The target is a PF12512 family protein from Burkholderiaceae, possibly a single domain of it.

Target sequence: MPDISIEQLEAAINIWRNRKPSPEGSDQAPALCAEARALADVYGTMIFKRLVTVDTATFNEVQTAAYAAATPERYA

Starting nanobody, numbered sequentially along the chain: QVQLVESGGGLVQAGGSLKVSCAASGRTVSEYTMAWFRQAPGKEREFVSGIIRIGFPVYADSVKGRFTISRDNTKNTVSLQMDSLKPEDTAVYYCAALLLRSGRGGKELEFDYWGQGTQVTVSS

A model of the two together, with the target as the first chain:
């Protein structure tokens, strides 16, 4: 099962933040999109458990899709 | 090299609010994942909240909805607003900084820099 590093995960979150920087809410909530938020939950778990890598097989369906869609080739 | 100094701790009644702050010097807080940890007597240090470099906050389940982390790049501080405090929140609160970089080897994620801690006591 492929492992990814916490740095790779942060890069994926940043890709989603740049792609969908802020919902156009009338009250200007500075919230990340659902994809970035799903990946940020993994990031928080890694901090909580002190992990330098995480196995992508442990991702839920939303996390898996969000990470796959944030690869560089997908953006081309 | 960053130095971290916590402040704002104290005694507060249950249900009350308190804000702790972490002042950084030497480097800017936006270069790091910044986090708050806490340690109660006889317990292991536990993660409370963090803010990653792009500004996204992360919370432990036990504090979601009650605590709010924020970062002020102008003042070079990270703050934790703690509302609806409970006696269980009593602990020394530590500010920590993690520098993410390629090639980080090793077995466990360790925060690179730590403050001295600030005591938060919540009385009933």
């Amino acid at each position: 099962m492929p492992d990814i590093s916490i740095e790779q995960l942060e890069a994926a979150i940043n890709i989603w933040r740049n792609r969908k920087p802020s919902p156009e809410g009338s009250d200007q909530a500075p919230a990340l999109c659902a994809e970035a938020r799903a990946l940020a939950d993994v990031y928080g778990t890694m901090i909580f458990k002190r992990l330098v890598t995480v196995d992508t097989a442990t991702f839920n369906e939303v996390q898996t899709a969000a990470y796959a869609a944030a690869t560089p080739e997908r953006y081309a | 090299q960053v130095q971290l100094v916590e402040s704002g701790g104290g005694l507060v009644q249950a249900g009350g609010s308190l804000k702790v702050s972490c002042a950084a010097s030497g480097r800017t807080v936006s270069e790091y994942t910044m986090a708050w940890f806490r340690q109660a007597p006889g317990k292991e240090r536990e993660f409370v909240s963090g803010i990653i470099r792009i500004g996204f906050p992360v919370y432990a389940d036990s504090v979601k909805g009650r605590f709010t982390i924020s970062r002020d790049n102008t003042k070079n501080t990270v703050s934790l607003q703690m509302d609806s405090l409970k006696p269980e929140d009593t602990a020394v609160y530590y500010c920590a900084a993690l520098l993410l970089r390629s090639g980080r080897g090793g077995k466990e994620l360790e925060f690179d820099y730590w403050g001295q801690g600030t005591q938060v006591t919540v009385s009933s």

Every verdict on binding here comes from assessing a predicted structure, so structures and outcomes alike are computed rather than measured.

## Leu100Val and Arg101Gly

Do Leu100Val and Arg101Gly, both in CDR3, help or hurt?

Prediction: They help, and this mutant becomes the running best.

Leu100 lies against the target's Glu10, while valine also reaches Ile6 and Glu7. Gly101 keeps arginine's backbone hydrogen bond to Glu7, which needs no side chain. Smaller residues may sit closer to this helix, though neither swap can be credited alone.

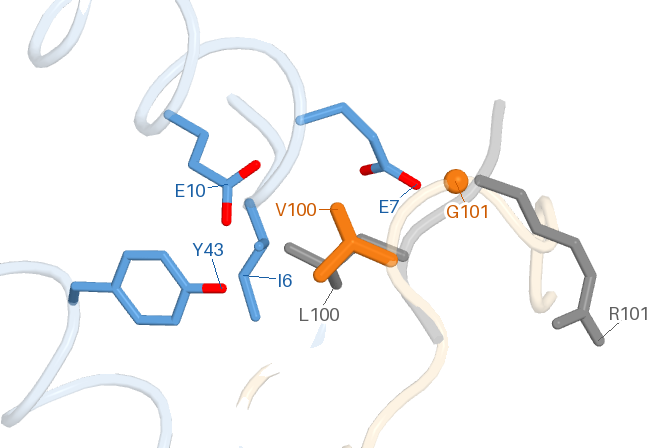
Leu100Val and Arg101Gly near the target's Ile6, Glu7 and Glu10, with old side chains gray, new ones orange and target residues blue. Only one of the repeated predictions is pictured each time, with dashes for its possible hydrogen bonds; the discussion ignores those that don't recur across predictions.

## Pro57Thr

How does Pro57Thr, in CDR2, change affinity for the target?

Prediction: It probably lowers it, so the swap is set aside.

Neither residue makes lasting contact with the target, leaving the loss unexplained. Proline's rigid ring may help shape the loop.

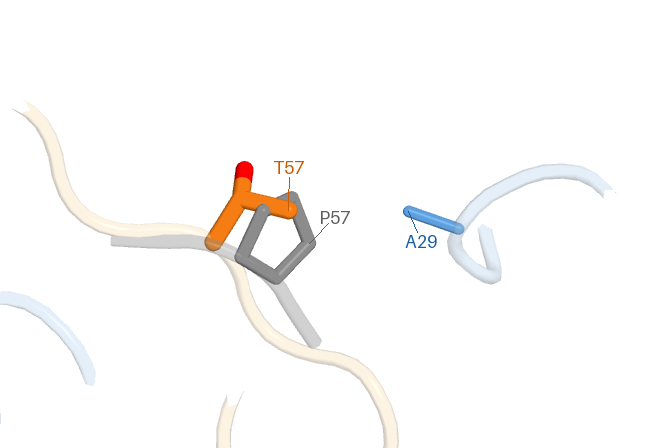
Pro57Thr with the target's Ala29.

## Ile52Ser, Pro57Thr and Ser102Arg

Is binding increased, decreased or unchanged by Ile52Ser and Pro57Thr in CDR2, with Ser102Arg in CDR3?

Prediction: Increased, and all three are carried forward.

Ser52 touches the target's Tyr43 as isoleucine did, Thr57 stays out of contact, and Arg102, like serine, only grazes Glu7. Nearby, the binder's Phe56 leaves the target's Arg37 for Ile13 and Tyr43, and the binder's Arg104 reaches Val52. Perhaps the smaller serine makes room for Phe56, but no swap is isolated. Pro57Thr, unfavorable alone, can evidently be part of a favorable set.

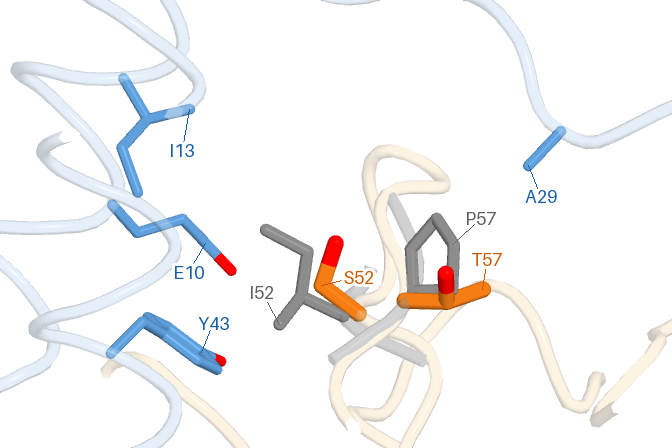
Ile52Ser and Pro57Thr with the target's Glu10, Ile13, Ala29 and Tyr43.

## Phe56Met and Arg102Leu

Is the mutant with Phe56Met and Arg102Leu the better binder?

Prediction: No, it is far worse, and the running best stands.

The mutant cannot be placed reliably on the target. Phe56 lies among the target's Ile13, Leu32, Ala40 and Tyr43, a hydrophobic patch that flexible methionine may fill less well than a flat ring. Arg102 hardly meets Glu7, though losing its charge could also matter.

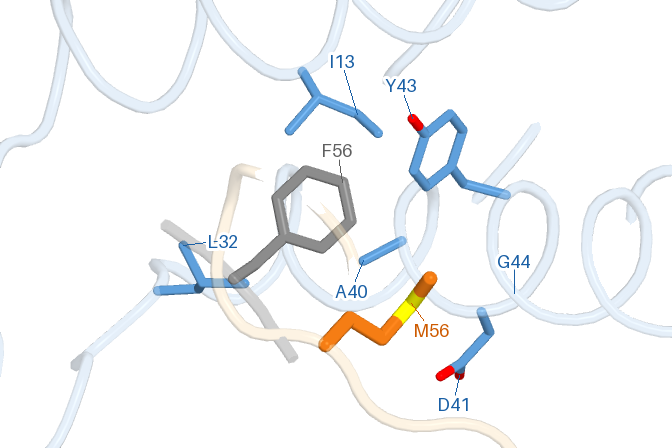
Phe56Met beside the target's Ile13, Leu32, Ala40 and Tyr43.

## Glu108Pro

What about Glu108Pro in CDR3: does it leave the target bound more firmly?

Prediction: No, less firmly, so Glu108 stays.

Glutamate rests against the target's Arg50 and forms a salt bridge with it. Uncharged proline merely brushes Arg50 and Val52, and the binder's Gly101 also loses its hydrogen bond to Glu7. The missing charge pair is a likely cause.

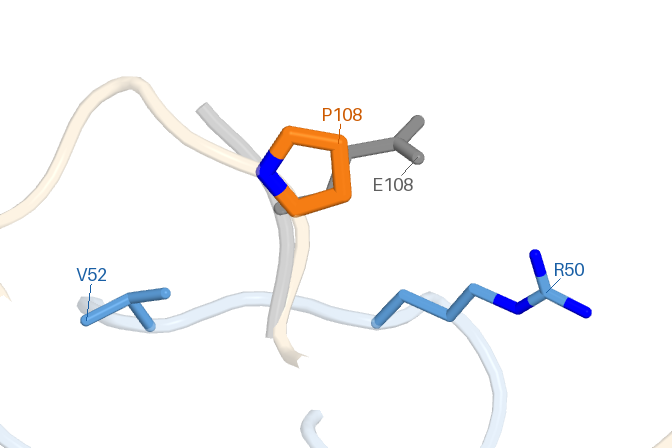
Glu108Pro next to the target's Arg50 and Val52.

## Ile54Arg

If the Ile54Arg mutant were made, would it lose grip on the target?

Prediction: No, its grip would tighten, and it becomes the running best.

This CDR2 position keeps its contact with the target's Asn14 and its backbone hydrogen bond to Arg17, but gives up packing against Ile13 and Arg17. The binder's Phe56 shifts from Leu32 and Ala40 toward Glu10 and Arg17, while its Val58 picks up Ala40. Arginine forms no new salt bridge, so the gain may come from this resettling.

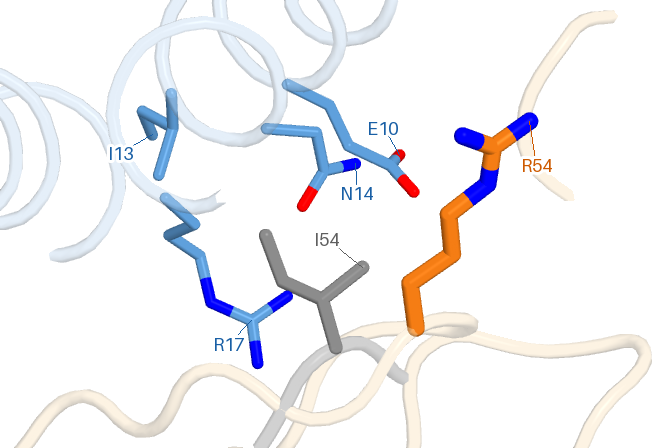
Ile54Arg with the target's Glu10, Ile13, Asn14 and Arg17.

## Gly101Arg, Glu108Ala and Glu110Phe

Do Gly101Arg, Glu108Ala and Glu110Phe together help or hurt?

Prediction: They hurt badly, and none is kept.

No dependable binding arrangement emerges. In the running best, Glu108 and Glu110 both form salt bridges with the target's Arg50, which neither replacement can do. Arginine also adds bulk where Gly101 skims the target's Glu7. Any of these could contribute.

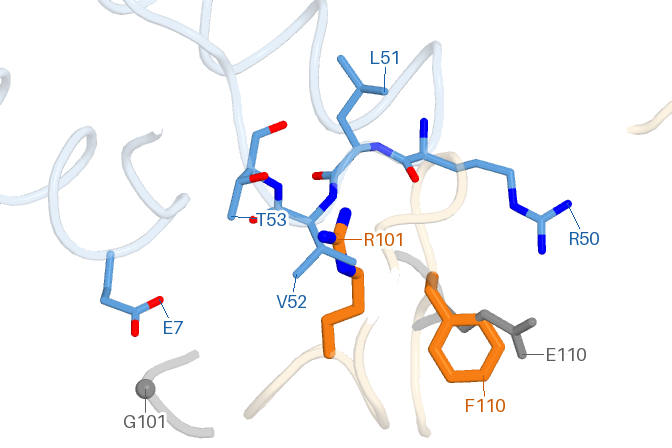
Gly101Arg and Glu110Phe, overlaid on the earlier design's pose, near the target's Glu7, Arg50 and Val52.

## Thr33Val, Thr57Pro and Glu108Pro

How do Thr33Val, Thr57Pro and Glu108Pro change affinity?

Prediction: They probably lower it sharply, so the running best holds.

The mutant's position on the target is uncertain. Thr33, in CDR1, touches and hydrogen-bonds to the target's Tyr43; valine has a similar shape but lacks the hydroxyl. Thr57 has no lasting contact to lose. Glu108Pro already looks costly alone, so the drop cannot be pinned on valine.

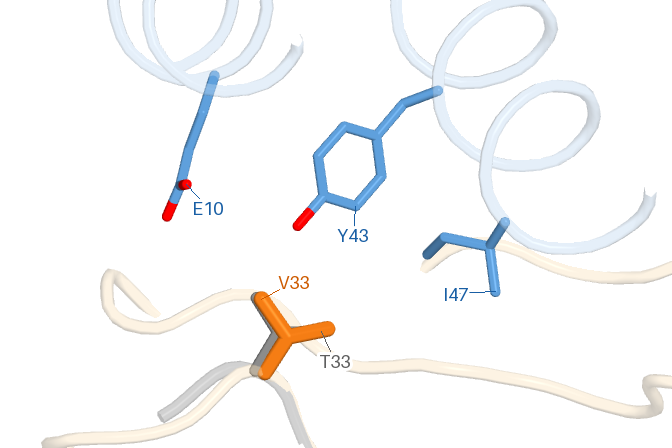
Thr33Val near the target's Glu10, Tyr43 and Ile47.

## Glu108Gly and Leu109Glu

Would you class binding with Glu108Gly and Leu109Glu as increased, decreased or unchanged?

Prediction: Greatly decreased, and both are dropped.

No trustworthy complex is found. Leu109 nestles against the target's Ile47, Arg50 and Leu51, with a backbone-to-backbone hydrogen bond to Arg50. Glutamate there would put charge in a largely greasy spot, and apparently cannot make up for the acid removed at 108.

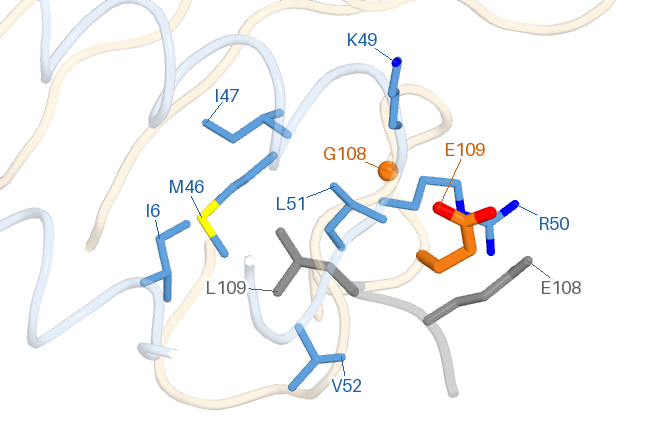
Leu109Glu and Glu108Gly, overlaid on the earlier design's pose, by the target's Ile47, Arg50 and Leu51.

## Thr33Ile, Arg53Asn and Phe56Pro

Do Thr33Ile, Arg53Asn and Phe56Pro make a better binder?

Prediction: No, a far worse one, so nothing carries forward.

The nanobody docks differently. Ile33 touches the target's Tyr43, Gly44 and Phe48 without threonine's hydrogen bond. Asn53 lies by Arg37, whereas Arg53 forms a salt bridge with Glu10. Pro56 meets Asp41 in place of phenylalanine's partners Glu10, Ile13, Arg17 and Tyr43. Losing these anchors together plausibly undoes the original fit.

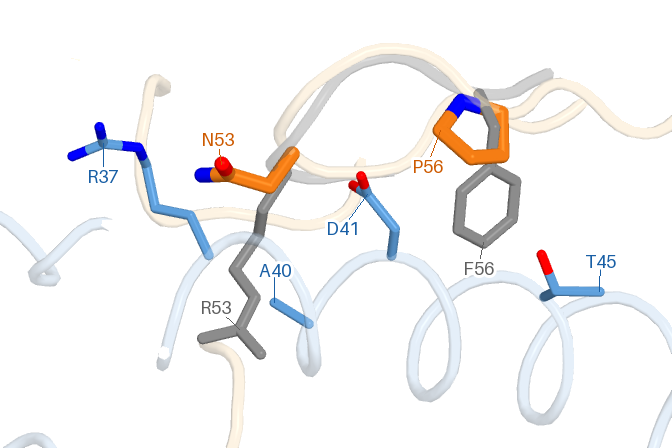
Phe56Pro and Arg53Asn, with the old binder overlaid on the new pose, near the target's Arg37, Ala40 and Asp41.

## Gly55Ile and Gly101Ile

Might Gly55Ile and Gly101Ile leave the target held more firmly than the running best does?

Prediction: No, much less firmly, and both glycines stay.

The model settles on no convincing placement. Gly55 only skims the target's Arg17, as Gly101 does Glu7. Glycine allows tight turns and close approach, so branched isoleucine may strain or crowd either loop.

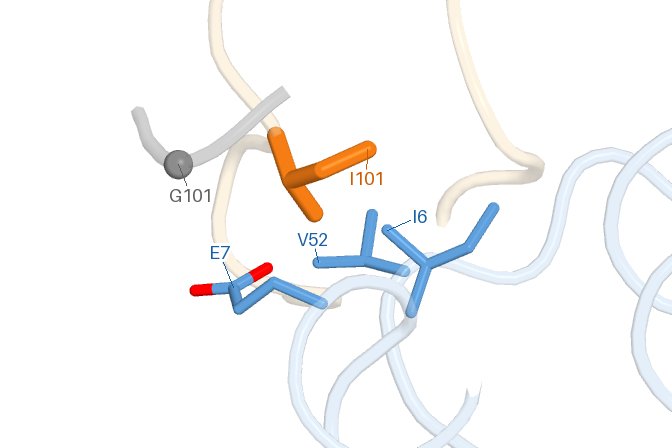
Gly101Ile, overlaid on the earlier design's pose, near the target's Ile6, Glu7 and Val52.

## Gly101Arg

Would a mutant with only Gly101Arg lose grip?

Prediction: Yes, its grip would loosen greatly, so Gly101 remains.

Despite their opposite charges, the restored arginine hardly touches the target's Glu7. The binder's Thr33 loses its packing against Tyr43, while its Lys64 gains a salt bridge to Asp41. These changes explain little of so large a drop; the loop may need glycine's small size or flexibility.

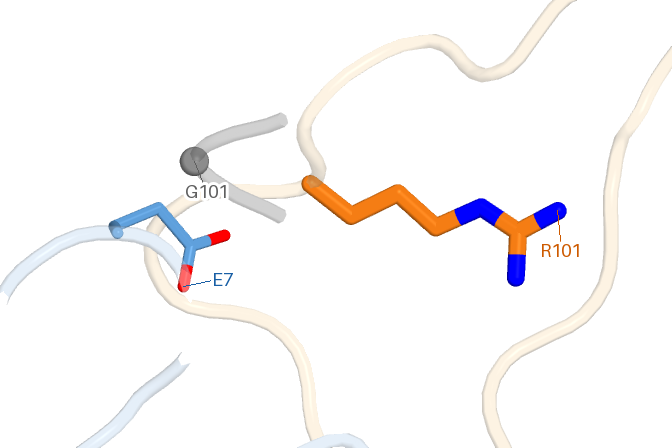
Gly101Arg beside the target's Glu7.

## Ser52His

Does Ser52His help or hurt?

Prediction: It hurts considerably, and serine is retained.

Serine lightly touches the target's Glu10 and Tyr43. Histidine presses against Glu10, but the binder's Arg53 loses its salt bridge to that residue, its Phe56 loses contact with it, and its Val100 leaves Glu7. The ring seems to displace more useful neighbors.

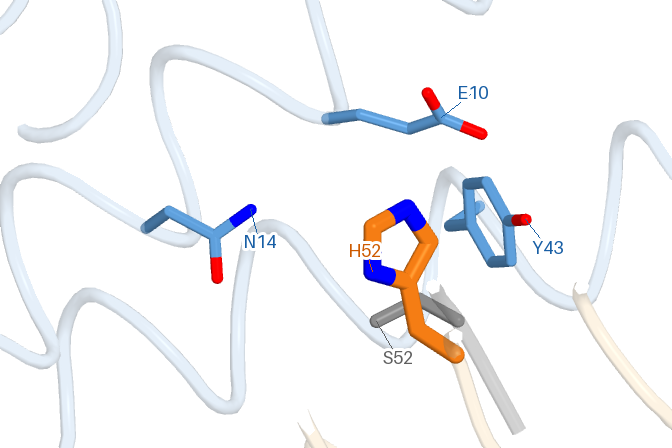
Ser52His among the target's Glu10, Asn14 and Tyr43.

## Glu108Ala

How does Glu108Ala alone change affinity?

Prediction: It probably lowers it steeply, so the running best is unchanged.

The complex can no longer be modelled with confidence. Alanine, like proline, cannot form a salt bridge with the target's Arg50. The binder's Glu110 is still present but apparently does not suffice.

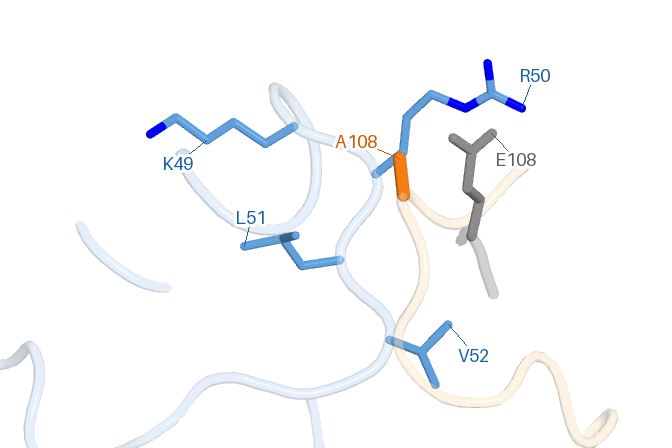
Glu108Ala, overlaid on the earlier design's pose, near the target's Lys49, Arg50 and Val52.

## Arg54Tyr, Phe56Arg and Glu108Trp

Do Arg54Tyr, Phe56Arg and Glu108Trp increase binding, decrease it or leave it unchanged?

Prediction: They decrease it greatly, and all are discarded.

The docking is again unreliable. Tyrosine alters the residue touching the target's Asn14, arginine replaces the ring lying against Ile13 and Tyr43, and tryptophan removes an acid paired with Arg50. That last loss might be enough by itself.

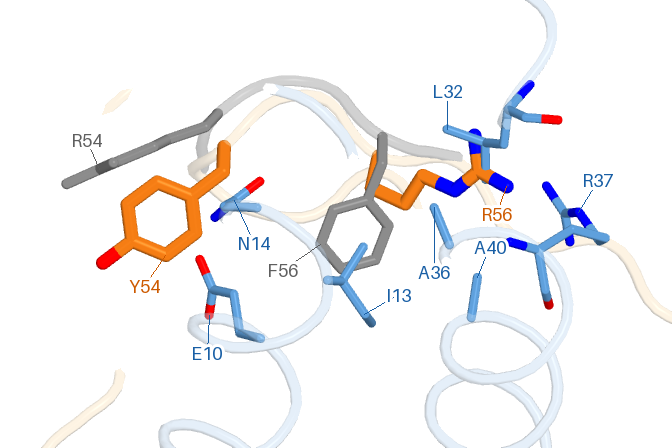
Phe56Arg and Arg54Tyr, overlaid on the earlier design's pose, near the target's Glu10, Ile13 and Asn14.

## Val100His

Is the Val100His mutant the better binder?

Prediction: Yes, it is better, and it becomes the running best.

Valine simply rests against the target's Glu7. Histidine keeps that contact and adds a hydrogen bond, while the binder's Arg104 gains a salt bridge to the same glutamate. A hydrogen-bond donor seems to suit this acidic spot.

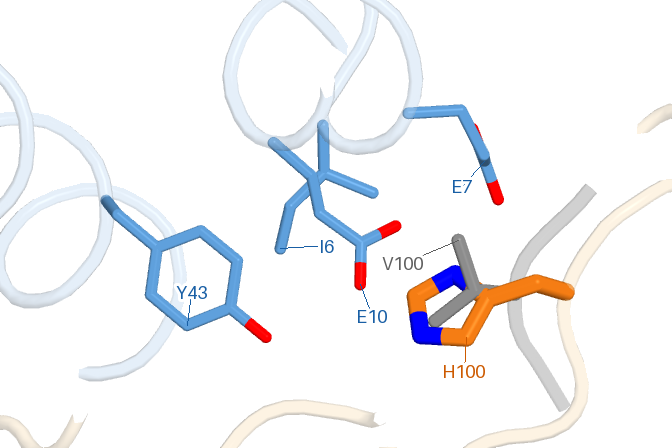
Val100His near the target's Ile6, Glu7 and Glu10.

## What the target wants

The best design overall carries Ile52Ser, Ile54Arg, Pro57Thr, Leu100His, Arg101Gly and Ser102Arg. It is predicted to bind far better than the start, with moderate confidence in the modelled interface.

Final sequence: QVQLVESGGGLVQAGGSLKVSCAASGRTVSEYTMAWFRQAPGKEREFVSGISRRGFTVYADSVKGRFTISRDNTKNTVSLQMDSLKPEDTAVYYCAALLHGRGRGGKELEFDYWGQGTQVTVSS

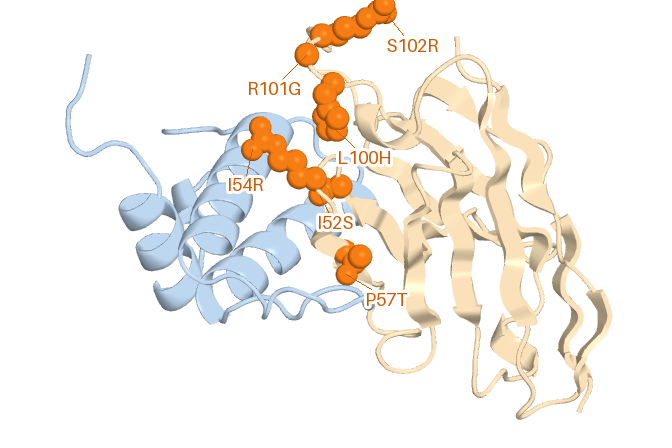
The final complex, with the target pale blue, the binder pale orange and side chains that differ from the start as orange spheres.

The predictions favor complementing the target's charges: binder glutamates at 108 and 110 for its Arg50, Arg53 for its Glu10, and His100 and Arg104 for its Glu7. They also favor Arg54 beside the target's Asn14. Single swaps support the choices at 54, 100 and 108; the rest are inferred from contacts and combined swaps.

Elsewhere, the favored design sets the ring of Phe56 against the target's Ile13 and Tyr43, with Val58 alongside and Thr33 hydrogen-bonding to Tyr43. The binder's hydrophobic Phe47, Leu109 and Phe111 gather around the target's Ile47.

The predictions argue against removing the acid at binder position 108, putting histidine at 52 or replacing Gly101 with a bulky residue. Less directly, they also discourage charge at 109, bulk at 55 and loss of the ring at 56.